The binder covers a patch of an OsmC-like protein from Microbacterium that consists of the C-terminal strand and neighbouring strands and loops. The sequence shown may be one domain of that protein.

Target sequence: MTLGTHHYALRTTWTGNRGTGTSGYRDYDRASTVSVEGKPDLLASSDKPFRGDPTRWNPEDMLLAALSECHLLSYLHACVTAGVVVVDYRDEATGTMQEDGRGGGAFTEVTLHPVVTIAEESMRAAAEAAHAQANAWCFIANSVSFPVHHEATILVADPVVHRA

Starting design, a 76-residue minibinder: SKNGKVDYEVIFYKVGGKIKAVRVVFDENAKPTKEDLKEVAKNTLKLVRKLKKKYKGNEVLERVEKMLEAYLKANQ

Modelled complex:
């Protein structure tokens, strides 16, 4: 196995200056654009309780999305390694952020709720076990200071067989 | 297949009434030749095209059709 080092860069640009900068707490918008060369821009803001635009991505949803996406990709990889054929996948991820009373806060937990559909019932045990492997492999889960839990469901597809 | 003595199944997996995957599964004792694989691909393509009439707009069937066509073109 060749171990690699990977580099990432992005630009965040505040787009919410109404013309007076941060002259007052209620006098600017929290809108921004997050850009990576070659990718669609992310339109971002703070969450609505923090005076942001609720139609835009907020930092909390971005973190939750990163955890959900990383688990998906790590899970598919673990399934290939275990001989599990996944034919459908979705996740209903949730998380809790607690304010600290001093203007800051932190996530205290995230729970992923994957619903995975596999090709054959015989693959169920391996498909269930693959979640622990995915969690262990997930770069983002390994990079956060709070527990990332999963409460997974395994379904089996309805096969239609044509014999030769 | 009777012609090549290669037994196989083509399995279409449905989730919520939609085709989500297609697999070709050979019998564990099968030893398909290059010619057998071409015949399997041709037969699978016919099945996919037939199912596209029933499952109109299905993305998996369209993707698999293109993959099989490319394979057959590349292998004459």
């Amino acid at each position: 196995m060749t171990l690699g080092t990977h580099h990432y860069a992005l630009r965040t640009t505040w787009t919410g200056n109404r013309g007076t900068g941060t002259s007052g707490y209620r006098d600017y918008d929290r809108a921004s654009t997050v850009s990576v060369e070659g990718k669609p821009d992310l339109l971002a803001s703070s969450d609505k309780p923090f005076r942001g635009d609720p139609t835009r991505w907020n930092p909390e949803d971005m973190l939750l999305a990163a955890l959900s996406e990383c688990h998906l990709l790590s899970y598919l990889h673990a399934c290939v390694t275990a001989g599990v054929v996944v034919v459908d996948y979705r996740d209903e991820a949730t998380g809790t952020m607690q304010e600290d009373g001093r203007g800051g806060g932190a996530f205290t937990e995230v729970t992923l709720h994957p619903v995975v559909t596999i090709a054959e019932e015989s693959m169920r045990a391996a498909a269930e076990a693959a979640h622990a492997q995915a969690n262990a492999w997930c770069f983002i889960a390994n990079s956060v200071s709070f527990p990332v839990h999963h409460e997974a469901t395994i379904l089996v597809a309805d096969p239609v067989v044509h014999r030769a | 297949s009777k012609n090549g003595k290669v037994d196989y199944e083509v399995i279409f997996y449905k989730v919520g009434g939609k085709i989500k995957a297609v697999r070709v599964v050979f019998d564990e004792n099968a030893k398909p030749t290059k010619e057998d694989l071409k015949e399997v691909a041709k037969n699978t393509l016919k099945l996919v095209r037939k199912l596209k009439k029933k499952y109109k707009g299905n993305e998996v069937l369209e993707r698999v059709e293109k993959m099989l066509e490319a394979y057959l073109k590349a292998n004459q």

The binder's first strand pairs with the target through backbone hydrogen bonds to Asp158, Val160, His162 and Ala164. Its second strand reaches the target's Val85, Val87, Asp88 and Glu120, and Leu47 of its first helix rests on His162. Residues numbered 85 or higher always belong to the target, and lower numbers to the binder.

All structures and outcomes here are computed predictions, not measurements. Each variant is made from the current lead and compared with it.

## Variant 1: K14L

Lys14, in the first strand, makes a backbone hydrogen bond with the target's Asp158 and lies against Val160. Leucine is predicted to be harmless, though no improvement, so the starting design remains the lead. The backbone bond survives while the Val160 contact goes, which suggests that this contact alone contributes little.

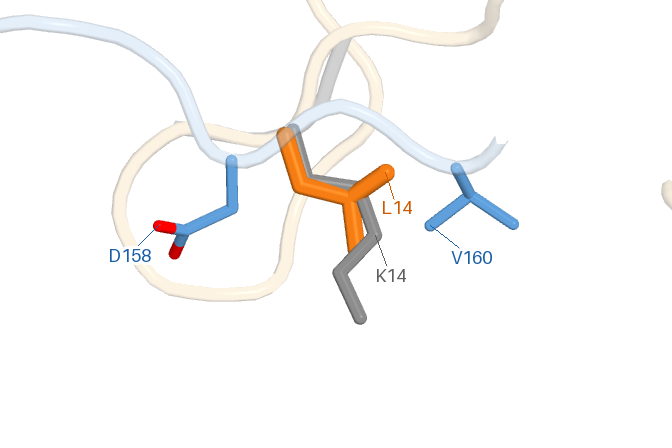
K14L beside the target's Asp158 and Val160, with the old side chain in gray, the new one in orange and target residues in blue. The close-ups each come from a single predicted structure, whose polar contacts are dashed; some don't hold up in repeat predictions, and the text doesn't count them.

## Variant 2: K20I

Lys20, in the second strand, leans on the target's Val87 and forms a salt bridge with Asp88. With isoleucine, predicted affinity is lower, and the binder can no longer be placed reliably. Isoleucine might suit a valine neighbour, but it cannot pair with a carboxylate, so the missing charge is a plausible cause.

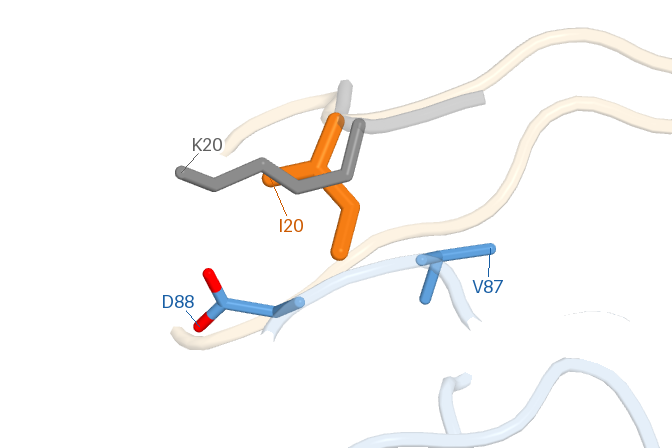
K20I with the target's Val87 and Asp88.

## Variant 3: Y13R

The ring of Tyr13, in the first strand, covers the target's Ala119, Ala157 and Pro159. Arginine is expected to reduce affinity. The position of the binder becomes uncertain, so new contacts cannot be assigned, but a charged group is probably a poor match for this nonpolar patch.

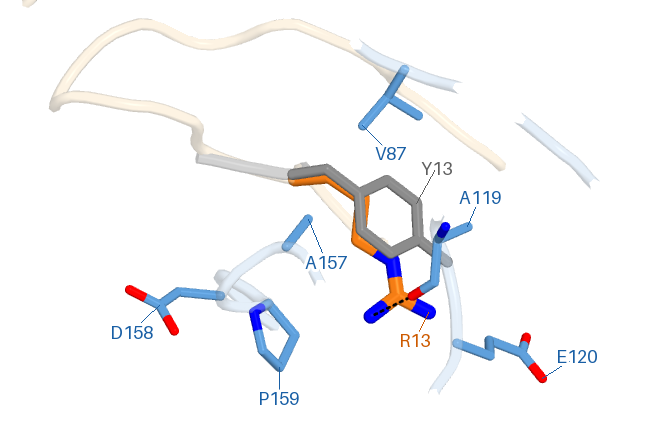
Y13R among target residues including Ala119, Ala157 and Pro159.

## Variant 4: K20L

Leucine now replaces the lysine that contacts the target's Val87 and Asp88. This variant is predicted to bind more weakly, again without a dependable docking arrangement. Two differently branched hydrophobic residues give the same result, pointing to the loss of lysine's charge or reach as the problem.

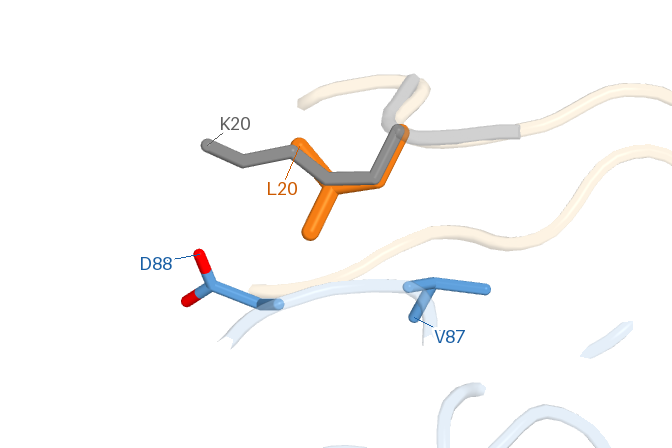
K20L next to the target's Val87 and Asp88.

## Variant 5: E9D

Glu9, in the first strand, touches the target's Val161 and Arg163 and makes a salt bridge with the latter. Aspartate is expected to enhance affinity, and this variant becomes the current lead. It has the same partners, so the contacts do not explain the gain. Possibly the shorter side chain gives up less freedom in forming the salt bridge.

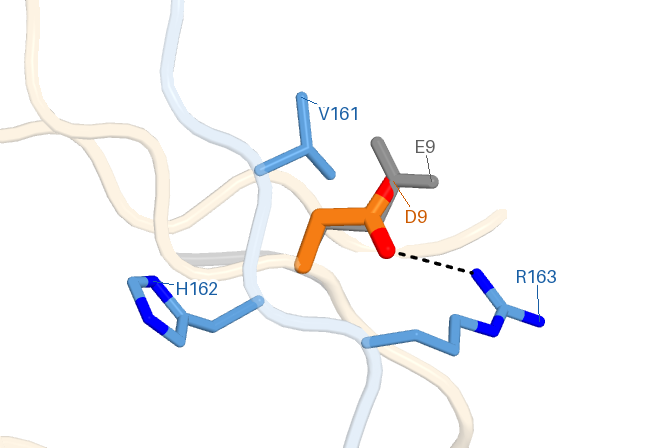
E9D with the target's Val161, His162 and Arg163.

## Variant 6: I11V

Ile11, midway along the first strand, sits against the target's Pro159 and Val161. Trimming it to valine leaves predicted affinity about the same, and the lead stands. Valine reaches both partners and shares the beta-branching that suits a strand, so the extra carbon seems dispensable.

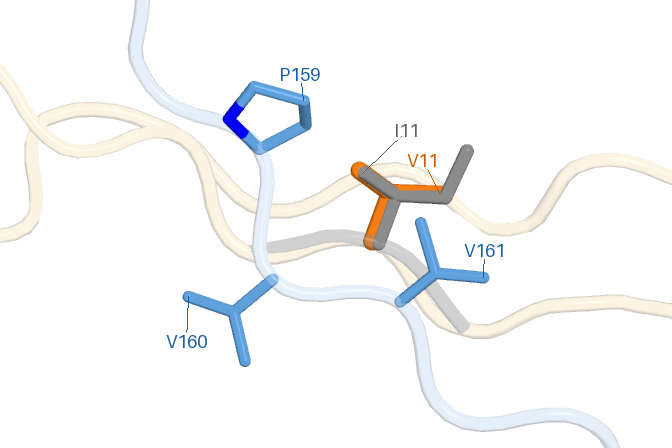
I11V opposite the target's Pro159, Val160 and Val161.

## Variant 7: F12Y

Phe12 pairs through its backbone with the target's Val160 and lays its ring against His162. With tyrosine, the modelled interface deteriorates. The backbone bond holds, but the ring now contacts Val160 instead of His162. Lys14 also loses its side-chain contact with Val160, and Val15 its contact with Asp88. Accommodating the hydroxyl may displace the ring and disturb the strand beyond it.

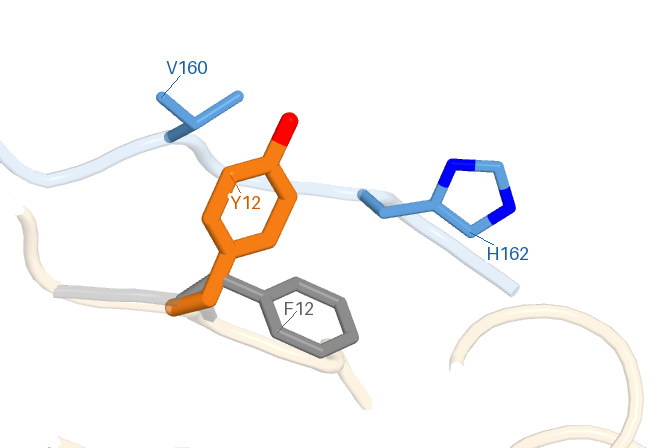
F12Y near the target's Val160 and His162.

## Variant 8: K14R

In the current lead, Lys14 touches the target's Val160 and Asp158, making both a backbone bond and a salt bridge with the aspartate. Predicted affinity is higher with arginine, which is carried forward alongside E9D. All these interactions persist, although Lys20 loses contact with Val87. The contacts leave the gain unexplained, but the broad guanidinium group may engage the carboxylate better than lysine does.

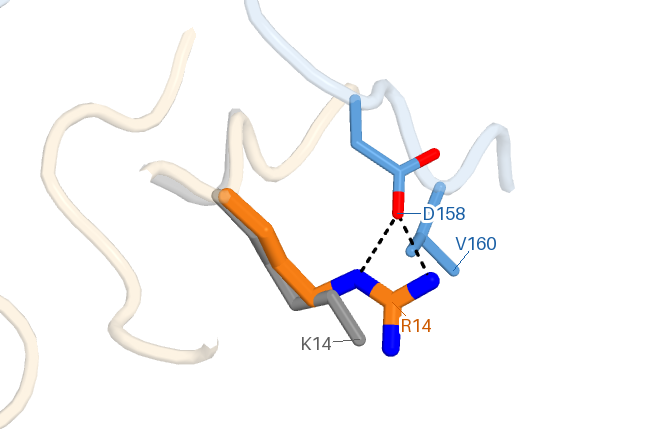
K14R with the target's Asp158 and Val160.

## Variant 9: K42E

Lys42, in the first helix, has no lasting contact with the target. Reversing its charge is predicted to make little difference, and the mutation is not kept. Glutamate finds no partner either, as one would expect of a position outside the interface.

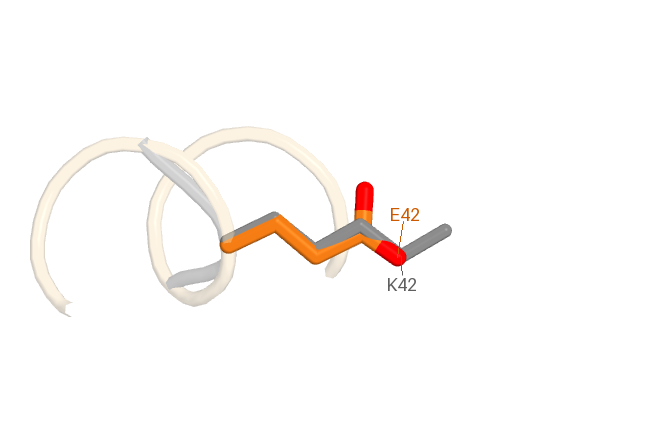
K42E, with no target residue close enough to be drawn.

## Variant 10: N43Y

Asn43, the next helix residue, also lacks a steady partner on the target. The tyrosine variant is predicted to bind more tightly and takes over as the current lead. Its ring reaches the target's terminal Ala164, probably burying nonpolar surface that the smaller, polar asparagine leaves exposed.

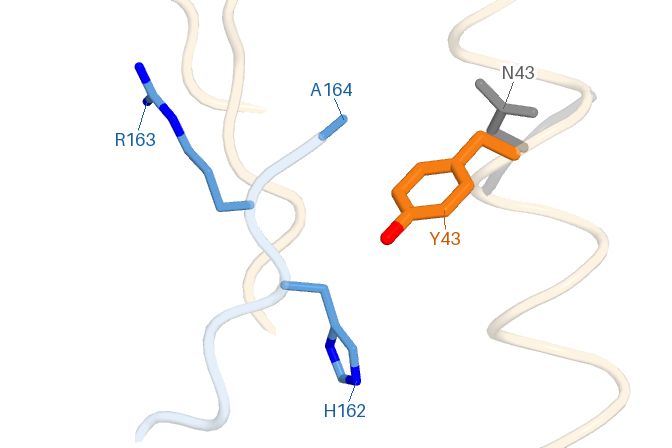
N43Y beside the target's His162, Arg163 and Ala164.

## Variant 11: L51Y

Leu51 lies two turns further along the helix and does not consistently touch the target. With tyrosine here, the modelled interface improves, and the mutation joins the lead. Tyr51 presses against the target's His162 and hydrogen-bonds to it, while Val15 gains a contact with Ala157. Tyrosine likely suits a histidine partner because it offers both a flat ring and a polar tip.

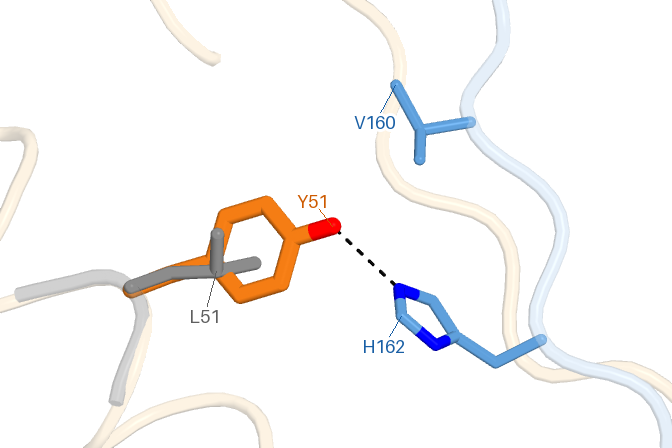
L51Y with the target's Val160 and His162.

## Variant 12: S1Y

Ser1, at the binder's N-terminus, only grazes the target's Ala164. Tyrosine is predicted to be harmful, so serine stays. The ring establishes no stable contact, and the loss of so faint an interaction does not readily explain the decline.

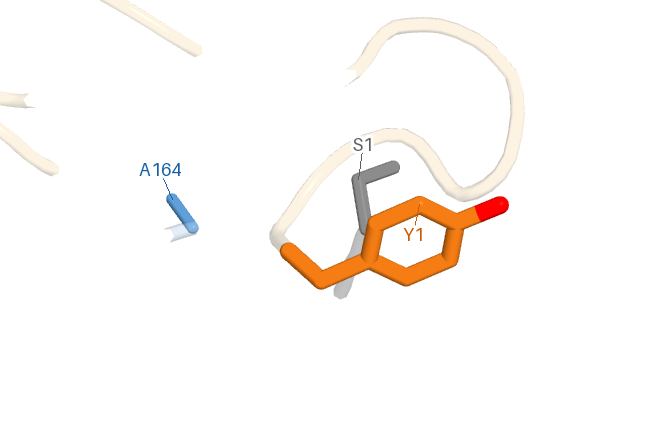
S1Y near the target's Ala164.

## Variant 13: D27G

Asp27, in a binder loop, forms a salt bridge with the target's Arg163. Glycine leaves predicted affinity essentially unchanged and is not adopted. The bridge disappears, while Asp9 settles against Arg163, a contact that seems to come and go between models. With Asp9 already supplying a negative charge, Asp27 may be redundant.

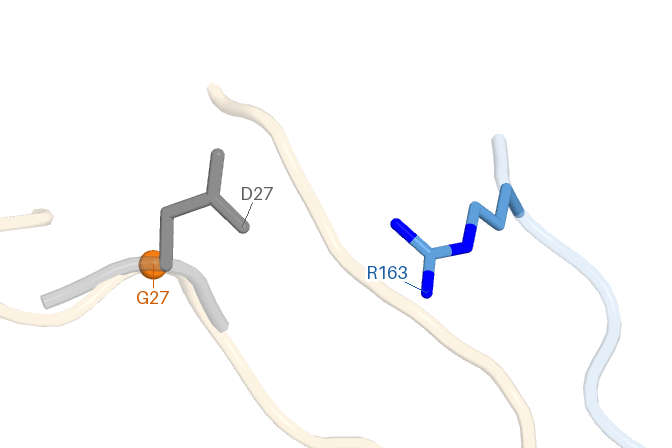
D27G and the target's Arg163.

## Variant 14: Y13L

In the current lead, Tyr13 touches the target's Val87 as well as Ala119, Ala157 and Pro159. Leucine is predicted to be harmless but brings no gain, so tyrosine remains. Leu13 keeps all but the Val87 contact, and Arg23 picks up Ala119. Together with Y13R, this suggests that the patch needs nonpolar cover, which need not be aromatic.

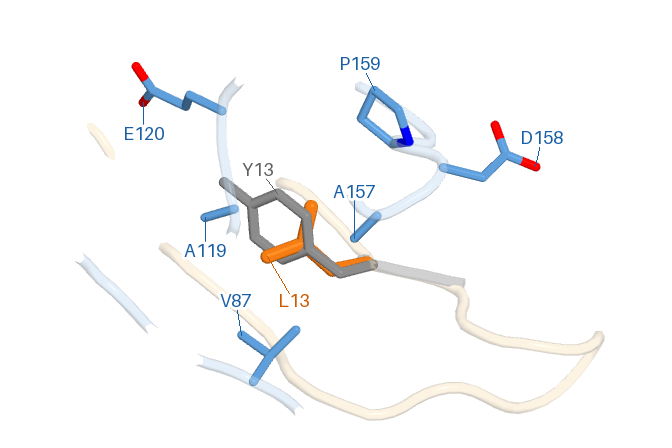
Y13L among target residues including Val87, Ala119, Ala157 and Pro159.

## Variant 15: I11W

Tryptophan takes the place of Ile11 against the target's Pro159 and Val161. Predicted affinity is lower. Both contacts remain, Asp9 gains contact with Arg163, and Arg14 adds a hydrogen bond to the backbone of Asp158, while Asp27 loses its salt bridge. D27G tolerates losing that bridge, so the likelier cause is an awkward fit of the bulky indole where a compact side chain suffices.

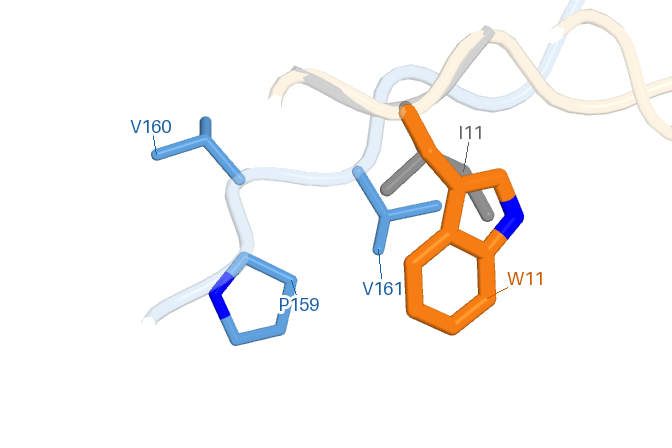
I11W opposite the target's Pro159, Val160 and Val161.

## Variant 16: D27R

Arginine replaces the loop aspartate that pairs with the target's Arg163. The change is predicted to be neutral, and the lead is unaltered. Arg27 makes no persistent contact and presumably turns away from the like charge. As with glycine, the outcome implies that this salt bridge matters little.

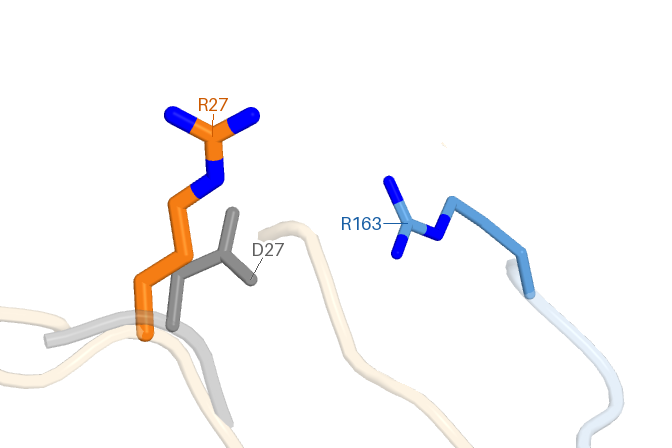
D27R and the target's Arg163.

## Variant 17: R23K

Arg23, in the second strand, rests on the target's Val85 and forms a salt bridge with Glu120. Lysine is expected to reduce affinity. It loses the bridge and merely brushes Val85. Positive charge alone appears insufficient here, and arginine's length and flat head may be needed to engage both partners.

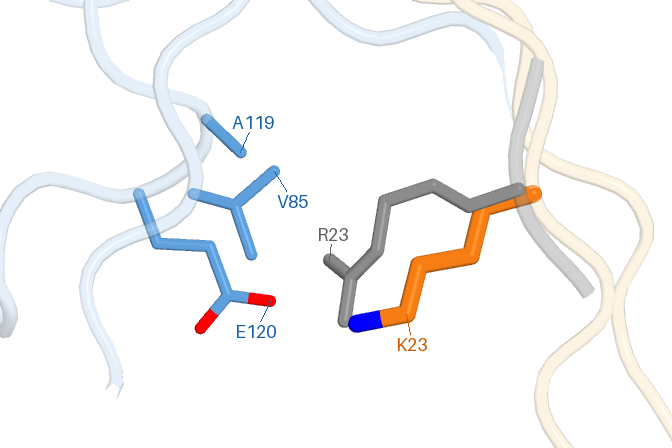
R23K with the target's Val85, Ala119 and Glu120.

## Variant 18: K2R

Lys2, in the N-terminal loop, has no regular contact with the target. Predicted affinity is much the same with arginine, so lysine stays. Arg2 just skims the target's Ala164, apparently too lightly to matter.

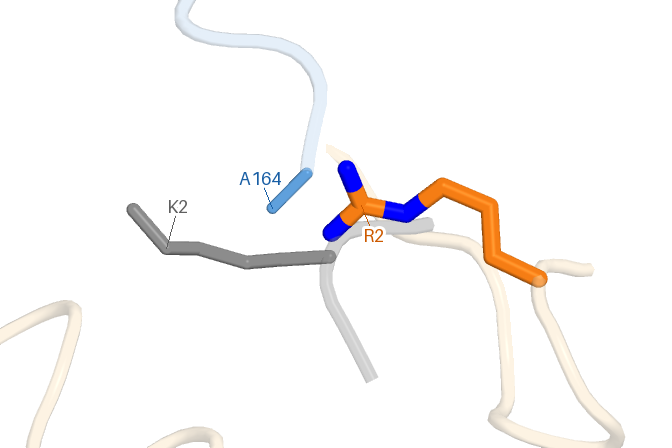
K2R near the target's Ala164, with the old binder superimposed on the new pose.

## Variant 19: Y8L

Tyr8 begins the first strand, making a backbone bond with the target's Ala164 and lying against that residue. The leucine variant is predicted to bind more weakly and is set aside. It retains both interactions, so the reason is not evident from the contacts. The ring may cover the target's terminus more fully or help support the binder's own fold.

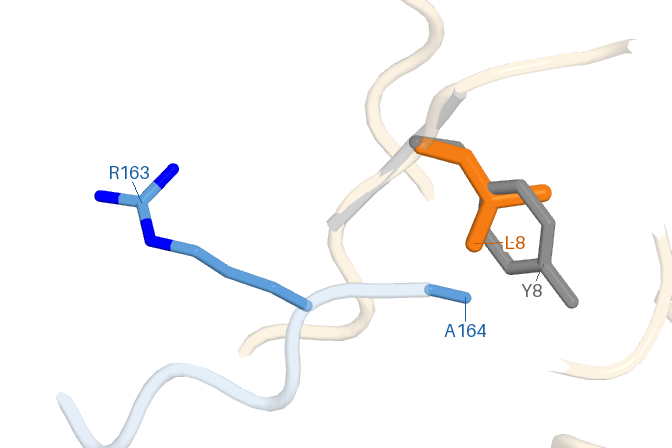
Y8L beside the target's Arg163 and Ala164.

## The resulting design

The best design overall is E9D/K14R/N43Y/L51Y. Its predicted affinity is far higher than that of the starting design, and its interface is modelled with confidence. Two mutations adjust existing salt bridges along the paired strand, and two bring more of the helix onto the target.

Final sequence: SKNGKVDYDVIFYRVGGKIKAVRVVFDENAKPTKEDLKEVAKYTLKLVRKYKKKYKGNEVLERVEKMLEAYLKANQ

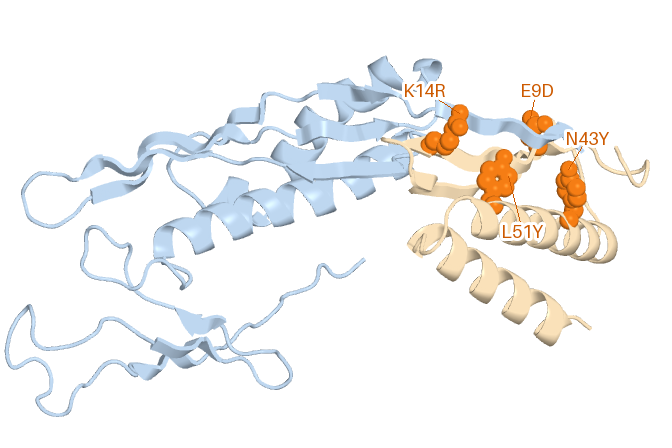
The final complex, with the target in pale blue, the binder in pale orange and side chains that differ from the start as orange spheres.

## What this target wants

The predictions favor a binder strand that pairs with the target's C-terminal strand through the backbone of positions 8, 10, 12 and 14. Along it, they favor a compact aliphatic residue at 11 against Pro159 and Val161, and tyrosine or leucine at 13 over Ala119, Ala157 and Pro159. Phenylalanine at 12 and tyrosine at 51 join Leu47 around the target's His162, while tyrosines at 8 and 43 cover Ala164.

The preferred charged pairs are the binder's Asp9 with the target's Arg163, Arg14 with Asp158, Lys20 with Asp88, and Arg23 with Glu120. Side-chain shape appears to matter as well as sign, since swaps that conserve charge shift predicted affinity at 9, 14 and 23. Positions 2, 27 and 42 tolerate the changes tried.

The models argue against aliphatic replacements for Lys20, arginine at 13, tryptophan at 11, an added hydroxyl at 12, lysine at 23, leucine at 8 and tyrosine at 1. Added rings are predicted to help on the helix, where they can reach the target's His162 or Ala164.